How can a small helical protein grip a surface that is both greasy and positively charged? The target is a bacterial Pleckstrin homology domain-containing protein from Tenacibaculum. At this site its strands and loops expose Ile17, Phe19, Met21, Tyr22, Phe50 and Val55, with Lys8, Lys10, Lys15, Lys46 and Lys57 among them. A binder must cover the greasy residues without wasting the chance to pair with the lysines.

The starting minibinder mainly uses helix 2, with support from helix 4. Its Leu40, Leu44, Phe47 and Phe55 meet greasy target residues, while Glu48, Glu56 and Asp86 form salt bridges with the target's Lys57, Lys10 and Lys46.

Each step below mutates the parent, meaning the best design so far. The structures are models, and every change in binding is a computer's prediction, not an observation.

Target sequence: MYGNSQSKVKISDNKVIIFGMYGLELPISNIENIQLSDTIPEIITKTNGFNSGNVKKGYFDLKYFGESHLLINSGNPPYLIISAKNAKKVILNLENAKETKRLFNEIKKQLSL

Starting binder sequence: MAHEKFFFENLSEEALEKLKEILEELKEVFKNDDFDESDLEEVLSFFEDIYFDAFELGESALEELLNDEAFKELKDQFEELVDEFDKRNDQ

The predicted pose of the binder on its target:
Amino acid sequence: MYGNSQSKVKISDNKVIIFGMYGLELPISNIENIQLSDTIPEIITKTNGFNSGNVKKGYFDLKYFGESHLLINSGNPPYLIISAKNAKKVILNLENAKETKRLFNEIKKQLSL
Amino acid sequence: MAHEKFFFENLSEEALEKLKEILEELKEVFKNDDFDESDLEEVLSFFEDIYFDAFELGESALEELLNDEAFKELKDQFEELVDEFDKRNDQ
């Protein structure tokens, strides 16, 4: 439990729940698209949040995407990009690629239901 | 009502006290320019643990945590440290 995960994420009650200071609850019914990407657009500036080394959490203004909600725990691609109705894009990864891909697949499964 | 609030505060008291100790230590280290980003990452992780623990106790417990004045104060203190860190490293 302690030490390996930079963010705790749970899929519960038809929501993706990301815990913490800059976390969020995202109803799955609001998700229009998810994708895995080896890159994210250039960060223009931090609007409000934490940016240190490979950890970026909070709101950032990105080239092309505009203000986006970042929950980046590592410099390890891929990044999970979530587009939701009338909301900022959410971009997240976990400490390792396997966990990020597992989360992607679980959300994809919930979207097909 | 007061009974429910007392119960919640007892369950989270150790976590809030530890977070308070960490923030106080960081403030002292920052005065001497000795802290780095890993110190702030540790505090951020501790916040995540507190949110998760409250969620596992239930929706009522999470709501009480988010409205707790001591917890709000700790969040404000963290944001101040992040702002000071940003100013020091905004070059």

### Step 1: position 52

Phe52 sits on the binder's helix 2. What does tyrosine in place of Phe52 do?

Predicted binding is essentially unchanged, so the parent stays. Phe52 lies against the target's Lys8 and Phe19, and Tyr52 does the same. Both side chains are aromatic and similar in size, which probably explains the tie.

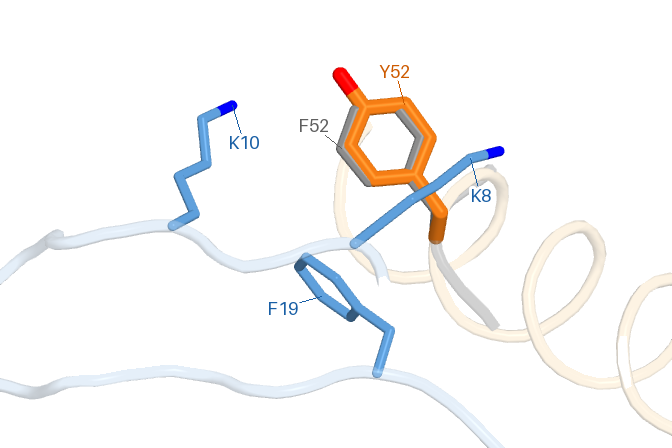
Tyrosine in place of Phe52 near the target's Lys8, Lys10 and Phe19, with the old side chain gray, the new one orange and target residues blue. In every panel, a dashed line is a polar contact in that particular model; only those that persist from model to model count as bonds in the text.

### Step 2: position 48

Glu48 is also on helix 2. What follows from lysine in place of Glu48?

The predicted effect is strongly negative, and the mutation is dropped. In the parent, Glu48 touches the target's Gly20 and forms a salt bridge with its Lys57. With Lys48 the model finds no pose it trusts. A likely reason is charge: a positive side chain now faces a positive one.

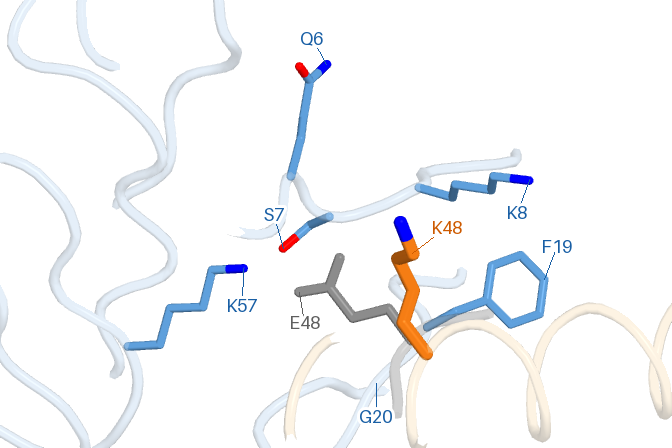
Lysine in place of Glu48, with the target's Gly20, Lys57 and neighboring residues.

### Step 3: aspartate at position 41

Glu41 lies about one helical turn before Leu44 on the binder's helix 2. What if aspartate takes the place of Glu41?

This is a poorer predicted binder, and the parent stands. Glu41 rests against the target's Phe50 and Val55; for Asp41 no reliable placement emerges. Aspartate keeps the charge but is shorter, so it may reach these residues less well.

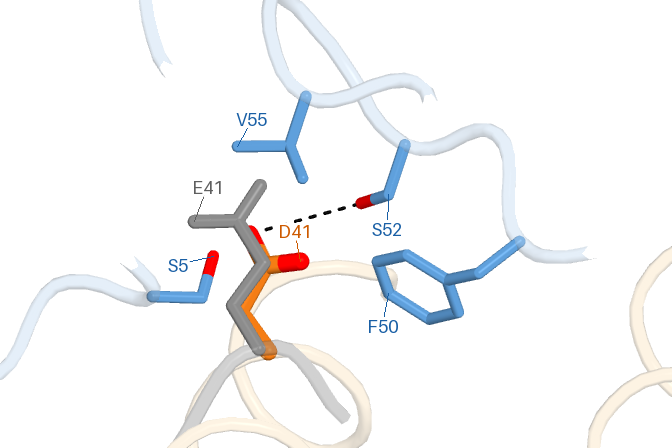
Aspartate in place of Glu41, with the target's Ser5, Phe50, Ser52 and Val55.

### Step 4: position 55

Phe55 is near the end of the helix 2 contact surface. Can methionine in place of Phe55 do its job?

Predicted binding is reduced, so phenylalanine remains. Phe55 covers the target's Ile17 and Phe19, whereas Met55 keeps only Phe19. Elsewhere, the binder's Glu56 loses its salt bridge with the target's Lys10 and Glu79 loses Met21, while Phe78 gains Phe50. The loss of a broad aromatic ring probably matters.

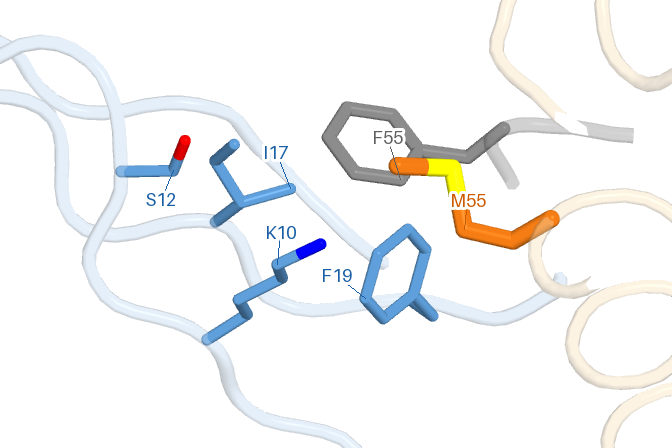
Methionine in place of Phe55, with the target's Lys10, Ser12, Ile17 and Phe19.

### Step 5: serine at position 41

Back to helix 2's Glu41: how does serine in place of Glu41 fare?

Predicted binding is weaker, and the parent is kept. Glu41's packing against the target's Phe50 and Val55 shrinks to slight contact with those two and Asn4. Serine is small and polar, so it probably covers this greasy patch poorly.

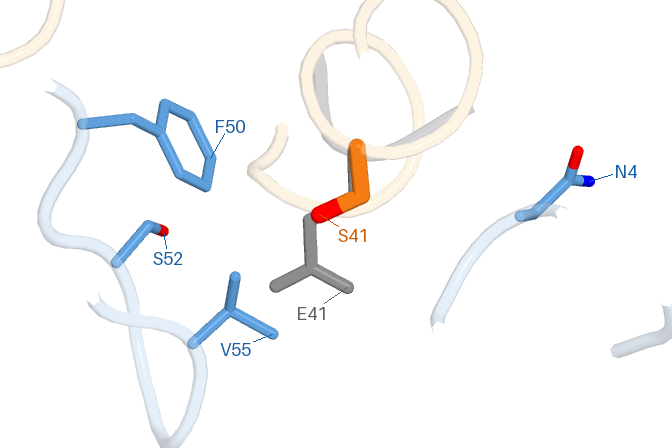
Serine in place of Glu41, with the target's Asn4, Phe50, Ser52 and Val55.

### Step 6: positions 37 and 41

Two helix 2 residues change together: alanine in place of Glu37 and leucine in place of Glu41. What is the combined effect?

The pair is a better predicted binder and becomes the new parent. Glu37 had packed against the target's Ser52; Ala37 only grazes Phe50 and Ser52. Leu41 covers Phe50 and Val55, as Glu41 did, and the binder's Phe78 gains Tyr22. Leucine's greasy side chain plausibly suits Phe50 and Val55, but the two mutations are not separated.

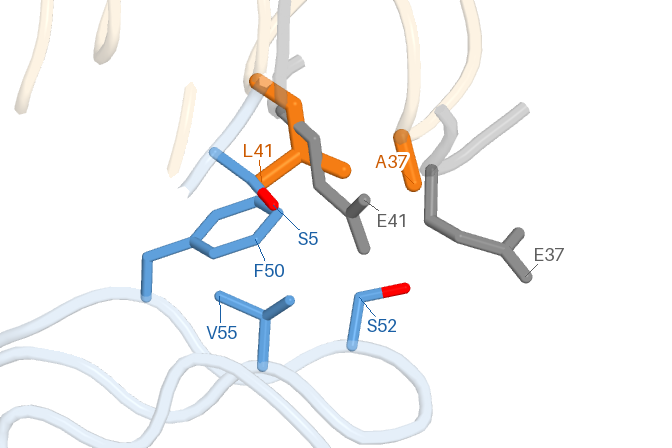
Leucine in place of Glu41 and alanine in place of Glu37, with the target's Ser5, Phe50, Ser52 and Val55.

### Step 7: positions 51 and 56

Helix 2 now receives asparagine in place of Tyr51 and glutamine in place of Glu56. Does the interface tolerate both?

Predicted binding falls sharply, so neither is carried forward. Tyr51 packs on the target's Phe19 and Gly20, and Glu56 forms a salt bridge with Lys10. The double mutant has no dependable pose. Losing an aromatic ring and a charge could both hurt, but this step cannot divide the blame.

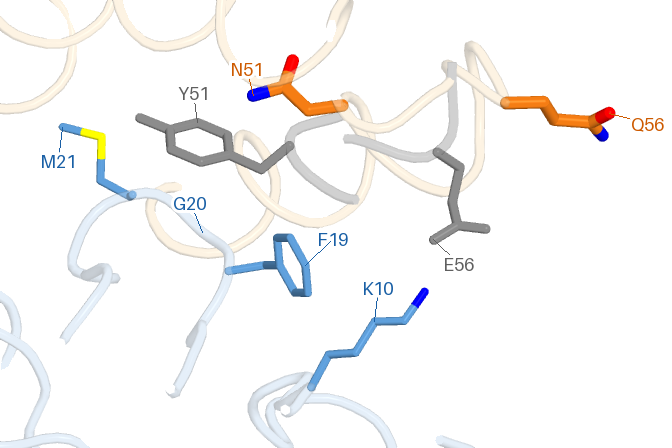
Asparagine in place of Tyr51 and glutamine in place of Glu56, laid onto the parent's pose, with the target's Lys10, Phe19, Gly20 and Met21.

### Step 8: serine at position 48

Helix 2's Glu48 is tested again. What does serine in place of Glu48 change?

In predicted binding, next to nothing; the parent remains. Glu48's contact with the target's Gly20 and its salt bridge with Lys57 disappear. Ser48 instead hydrogen-bonds to the backbone of Phe19, and the binder's Ser45 gains a hydrogen bond to the backbone of Asn4. These new bonds may offset the lost charge pair.

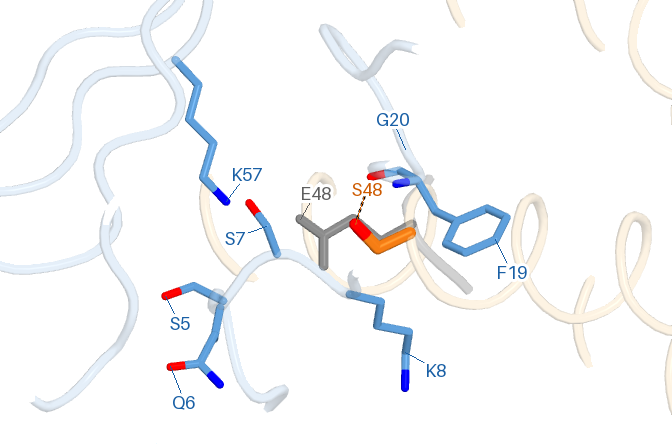
Serine in place of Glu48, with the target's Phe19, Gly20, Lys57 and nearby loop residues.

### Step 9: aspartate at position 51

What if aspartate alone takes the place of Tyr51 on helix 2?

The predicted effect is strongly negative, and Tyr51 stays. Its contacts with the target's Phe19 and Gly20 have no trustworthy replacement in the model. Aspartate is much smaller and has no ring, so it probably cannot cover Phe19 as tyrosine does.

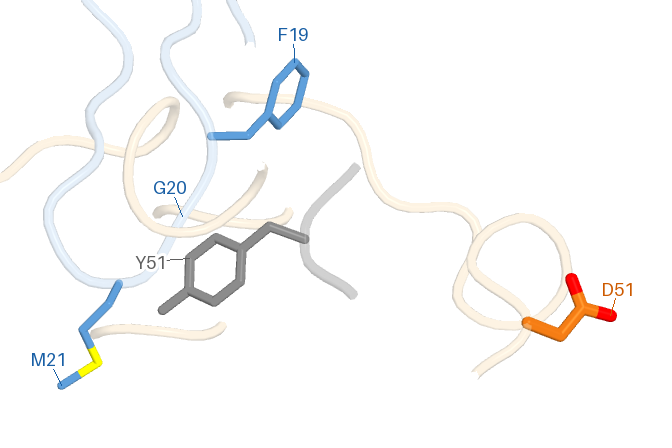
Aspartate in place of Tyr51, laid onto the parent's pose, with the target's Phe19, Gly20 and Met21.

### Step 10: position 63

Glu63 is on helix 3, at the margin of the interface. What does arginine in place of Glu63 do?

Predicted binding is improved, and Arg63 joins the parent. Yet neither Glu63 nor Arg63 makes a steady contact with the target, so the contacts do not explain the gain.

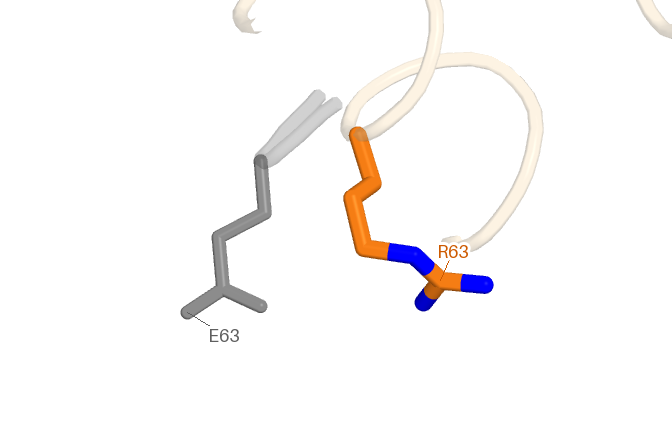
Arginine in place of Glu63, with no target residue close enough to be drawn.

### Step 11: glutamate at position 51

Glutamate is longer than aspartate. Does glutamate in place of Tyr51 work on helix 2?

It is a far poorer predicted binder, and the parent is retained. Again Tyr51's packing on the target's Phe19 and Gly20 is given up, and no firm pose replaces it. The missing aromatic surface is the likely problem.

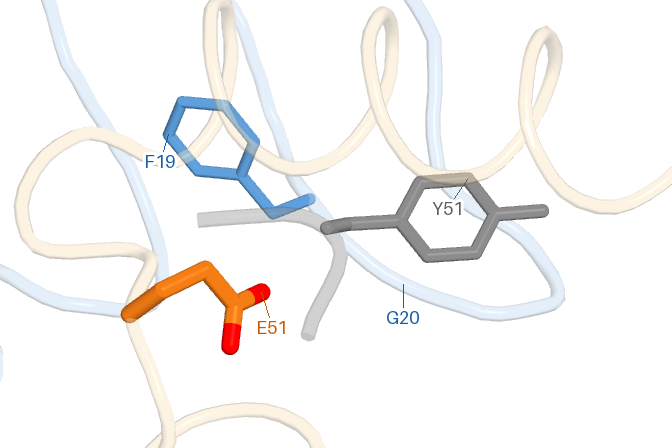
Glutamate in place of Tyr51, laid onto the parent's pose, with the target's Phe19 and Gly20.

### Step 12: positions 51 and 62

Now glutamate in place of Tyr51 on helix 2 is combined with tyrosine in place of Leu62 on helix 3. What changes?

Predicted binding is stronger, and both mutations enter the parent. Glu51 packs on the target's Phe19 and Gly20 and hydrogen-bonds to the backbone of Gly20. Leu62 had only brushed Glu25; Tyr62 packs on Phe19. The binder's Arg63 also forms a salt bridge with Glu25, though it sits near the like-charged Lys15. Compared with the previous step, Tyr62 makes the difference, perhaps by restoring an aromatic partner for Phe19.

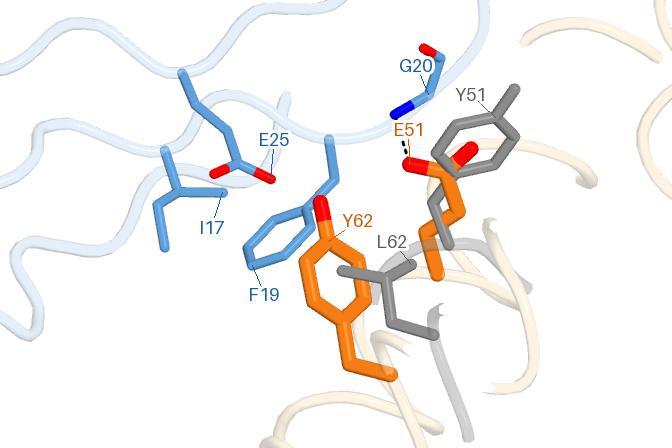
Glutamate in place of Tyr51 and tyrosine in place of Leu62, with the target's Ile17, Phe19, Gly20 and Glu25.

### Step 13: position 59

Glu59 is on helix 3. Does aspartate in place of Glu59 matter?

Hardly: predicted binding is about the same, and the parent is unaltered. Glu59 sits near the like-charged Asp13 of the target, while Asp59 has no steady contact. Neither residue holds the target, which fits the small effect.

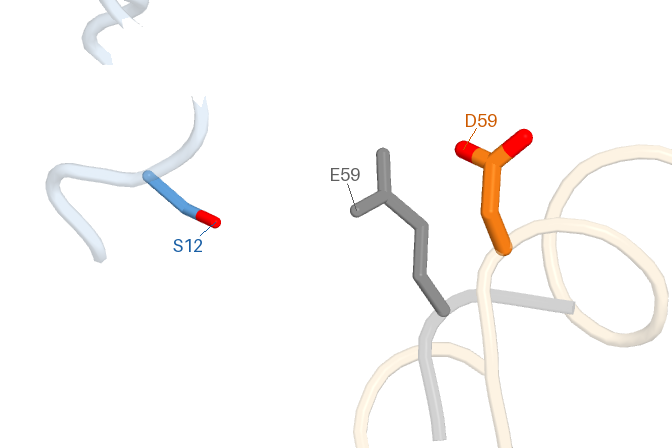
Aspartate in place of Glu59, with the target's Ser12.

### Step 14: positions 37 and 51

Isoleucine goes in place of both Ala37 and Glu51 on helix 2. Is more greasy surface useful here?

The predicted effect is negative, and both are discarded. Ile37 does pack on the target's Phe50 and Ser52. Ile51, however, keeps Gly20 but loses Phe19 and the hydrogen bond to Gly20's backbone. The binder's Glu48 gains Lys8 and Tyr62 gains packing on Glu25, while Phe55 loses Ser12. Isoleucine's inability to make that hydrogen bond may contribute, but the pair is not separated.

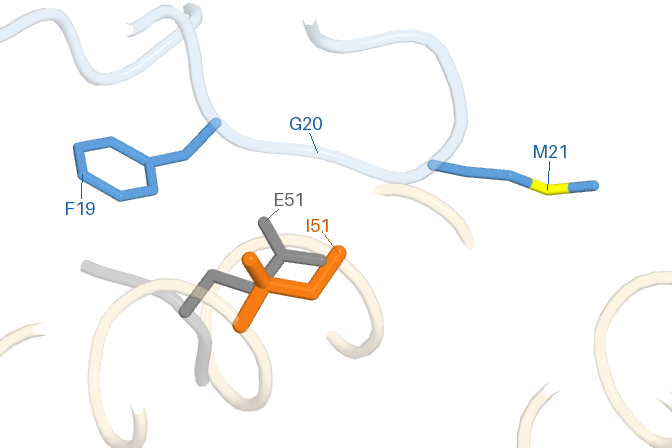
Isoleucine in place of Glu51, with the target's Phe19, Gly20 and Met21.

### Step 15: positions 49 and 51

Two acidic helix 2 residues change: asparagine in place of Asp49 and aspartate in place of Glu51. How does the pair do?

Predicted binding is greatly reduced, leaving the parent in place. Asp49 forms a salt bridge with the target's Lys8, and Glu51 holds Phe19 and Gly20. No convincing pose survives. Asparagine lacks the charge to pair with Lys8, and aspartate is shorter than glutamate; either could be responsible.

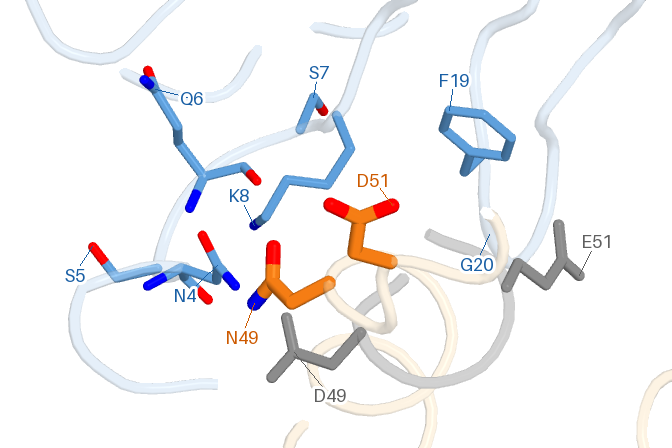
Aspartate in place of Glu51 and asparagine in place of Asp49, laid onto the parent's pose, with the target's Lys8, Phe19, Gly20 and nearby loop residues.

### Step 16: position 79

Glu79 is on helix 4. What does glutamine in place of Glu79 bring?

It is a better predicted binder, and Gln79 is carried forward. Glu79 packs on the target's Met21 and Tyr22 and hydrogen-bonds to Tyr22; Gln79 keeps only the hydrogen bond. Fewer contacts do not explain a gain, so the cause stays open.

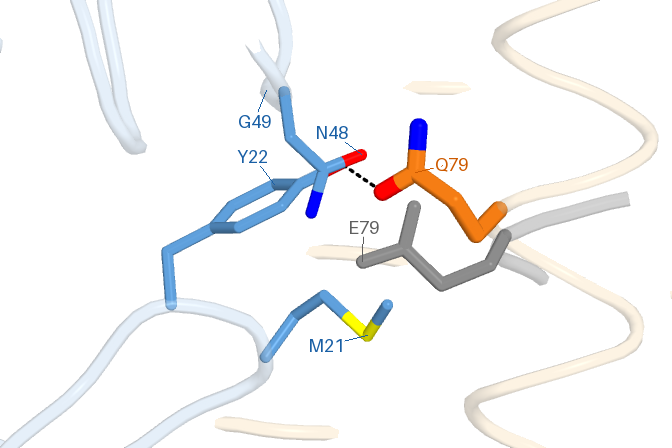
Glutamine in place of Glu79, with the target's Met21, Tyr22, Asn48 and Gly49.

### Step 17: positions 51 and 85

Serine goes in place of Glu51 on helix 2, with asparagine in place of Phe85 on helix 4. What results?

Predicted binding is reduced, and the parent holds. Ser51 keeps Phe19 and the hydrogen bond to Gly20's backbone but loses its packing on Gly20. Phe85's slight touch on the target's Ser52 vanishes. The binder's Gln79 gains a hydrogen bond to Gly49's backbone, while Phe55 loses Ser12 and Tyr62 its hydrogen bond to Glu25. Serine's smaller size may play a part, though the mutations came together.

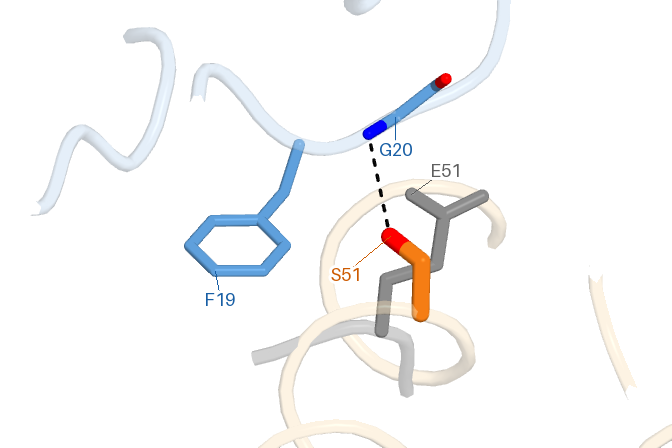
Serine in place of Glu51, with the target's Phe19 and Gly20.

### Step 18: leucine at position 52

Must helix 2's residue 52 be aromatic? Try leucine in place of Phe52.

Predicted binding is unchanged, so Phe52 remains. Both residues pack on the target's Lys8, Lys10 and Phe19. A greasy side chain of fair size seems to be enough.

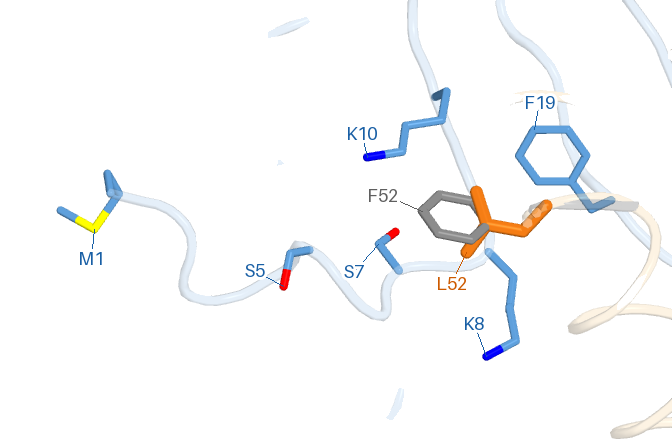
Leucine in place of Phe52, with the target's Lys8, Lys10, Phe19 and nearby residues.

### Step 19: positions 48 and 62

Glutamine goes in place of Glu48 on helix 2, and isoleucine in place of Tyr62 on helix 3. Can the interface absorb both?

The pair is a much poorer predicted binder and is not kept. Glu48 touches Gly20 and pairs with the target's Lys57; Tyr62 packs on Phe19 and hydrogen-bonds to Glu25. The model offers no secure pose for the replacements. Losing Tyr62's ring and polar group may be costly, but the two changes cannot be told apart.

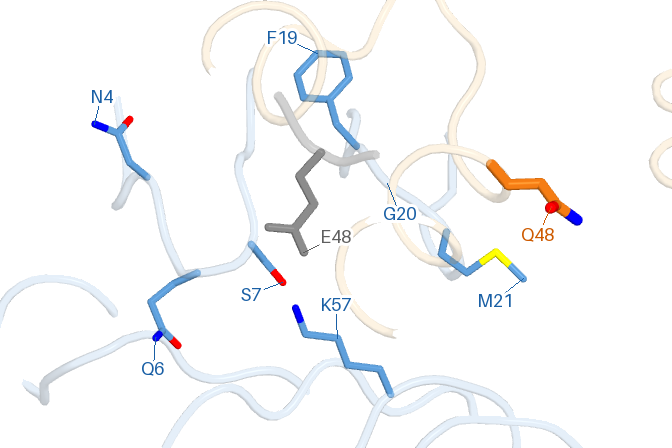
Glutamine in place of Glu48, laid onto the parent's pose, with the target's Phe19, Gly20, Lys57 and nearby residues.

### The design that remains

The overall best is the parent from step 16, with Ala37, Leu41, Glu51, Tyr62, Arg63 and Gln79. Its predicted improvement over the starting design is large.

Final binder sequence: MAHEKFFFENLSEEALEKLKEILEELKEVFKNDDFDASDLLEVLSFFEDIEFDAFELGESAYRELLNDEAFKELKDQFQELVDEFDKRNDQ

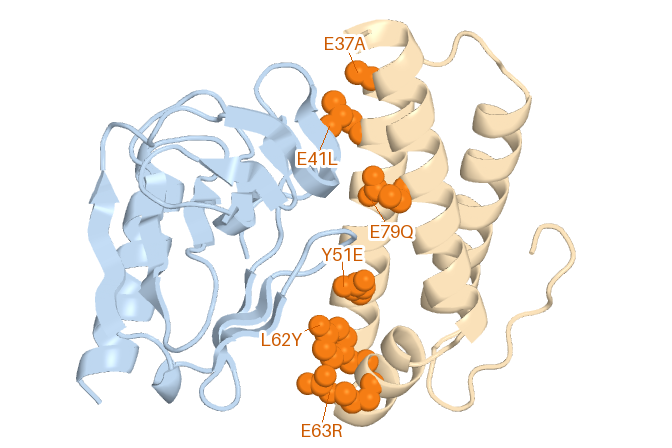
The whole final complex, with the target pale blue, the binder pale orange and the side chains that differ from the start shown as orange spheres.

### What this target wants from a binder

The predictions favor a greasy helix 2 face. Leu40, Leu41 and Leu44 cover the target's Phe50, and Phe47 meets Met21; of these, only position 41 was varied. There, aspartate and serine do worse than glutamate, while leucine does better alongside Ala37. Position 55 favors phenylalanine over methionine, but position 52 accepts phenylalanine, tyrosine or leucine.

The target's Phe19 and Gly20 need joint cover. Glutamate at 51 is favored only with tyrosine at 62; shorter or greasy replacements at 51 all do worse, some of them tested in pairs.

Around the lysines, acidic residues make sensible partners: Asp49 for Lys8, Glu56 for Lys10 and Asp86 for Lys46. Their individual worth is unproven. At position 48, lysine is best avoided, yet serine matches glutamate, so the salt bridge with Lys57 does not appear essential. Arginine at 63 and glutamine at 79 are also favored, for reasons the contacts leave unclear.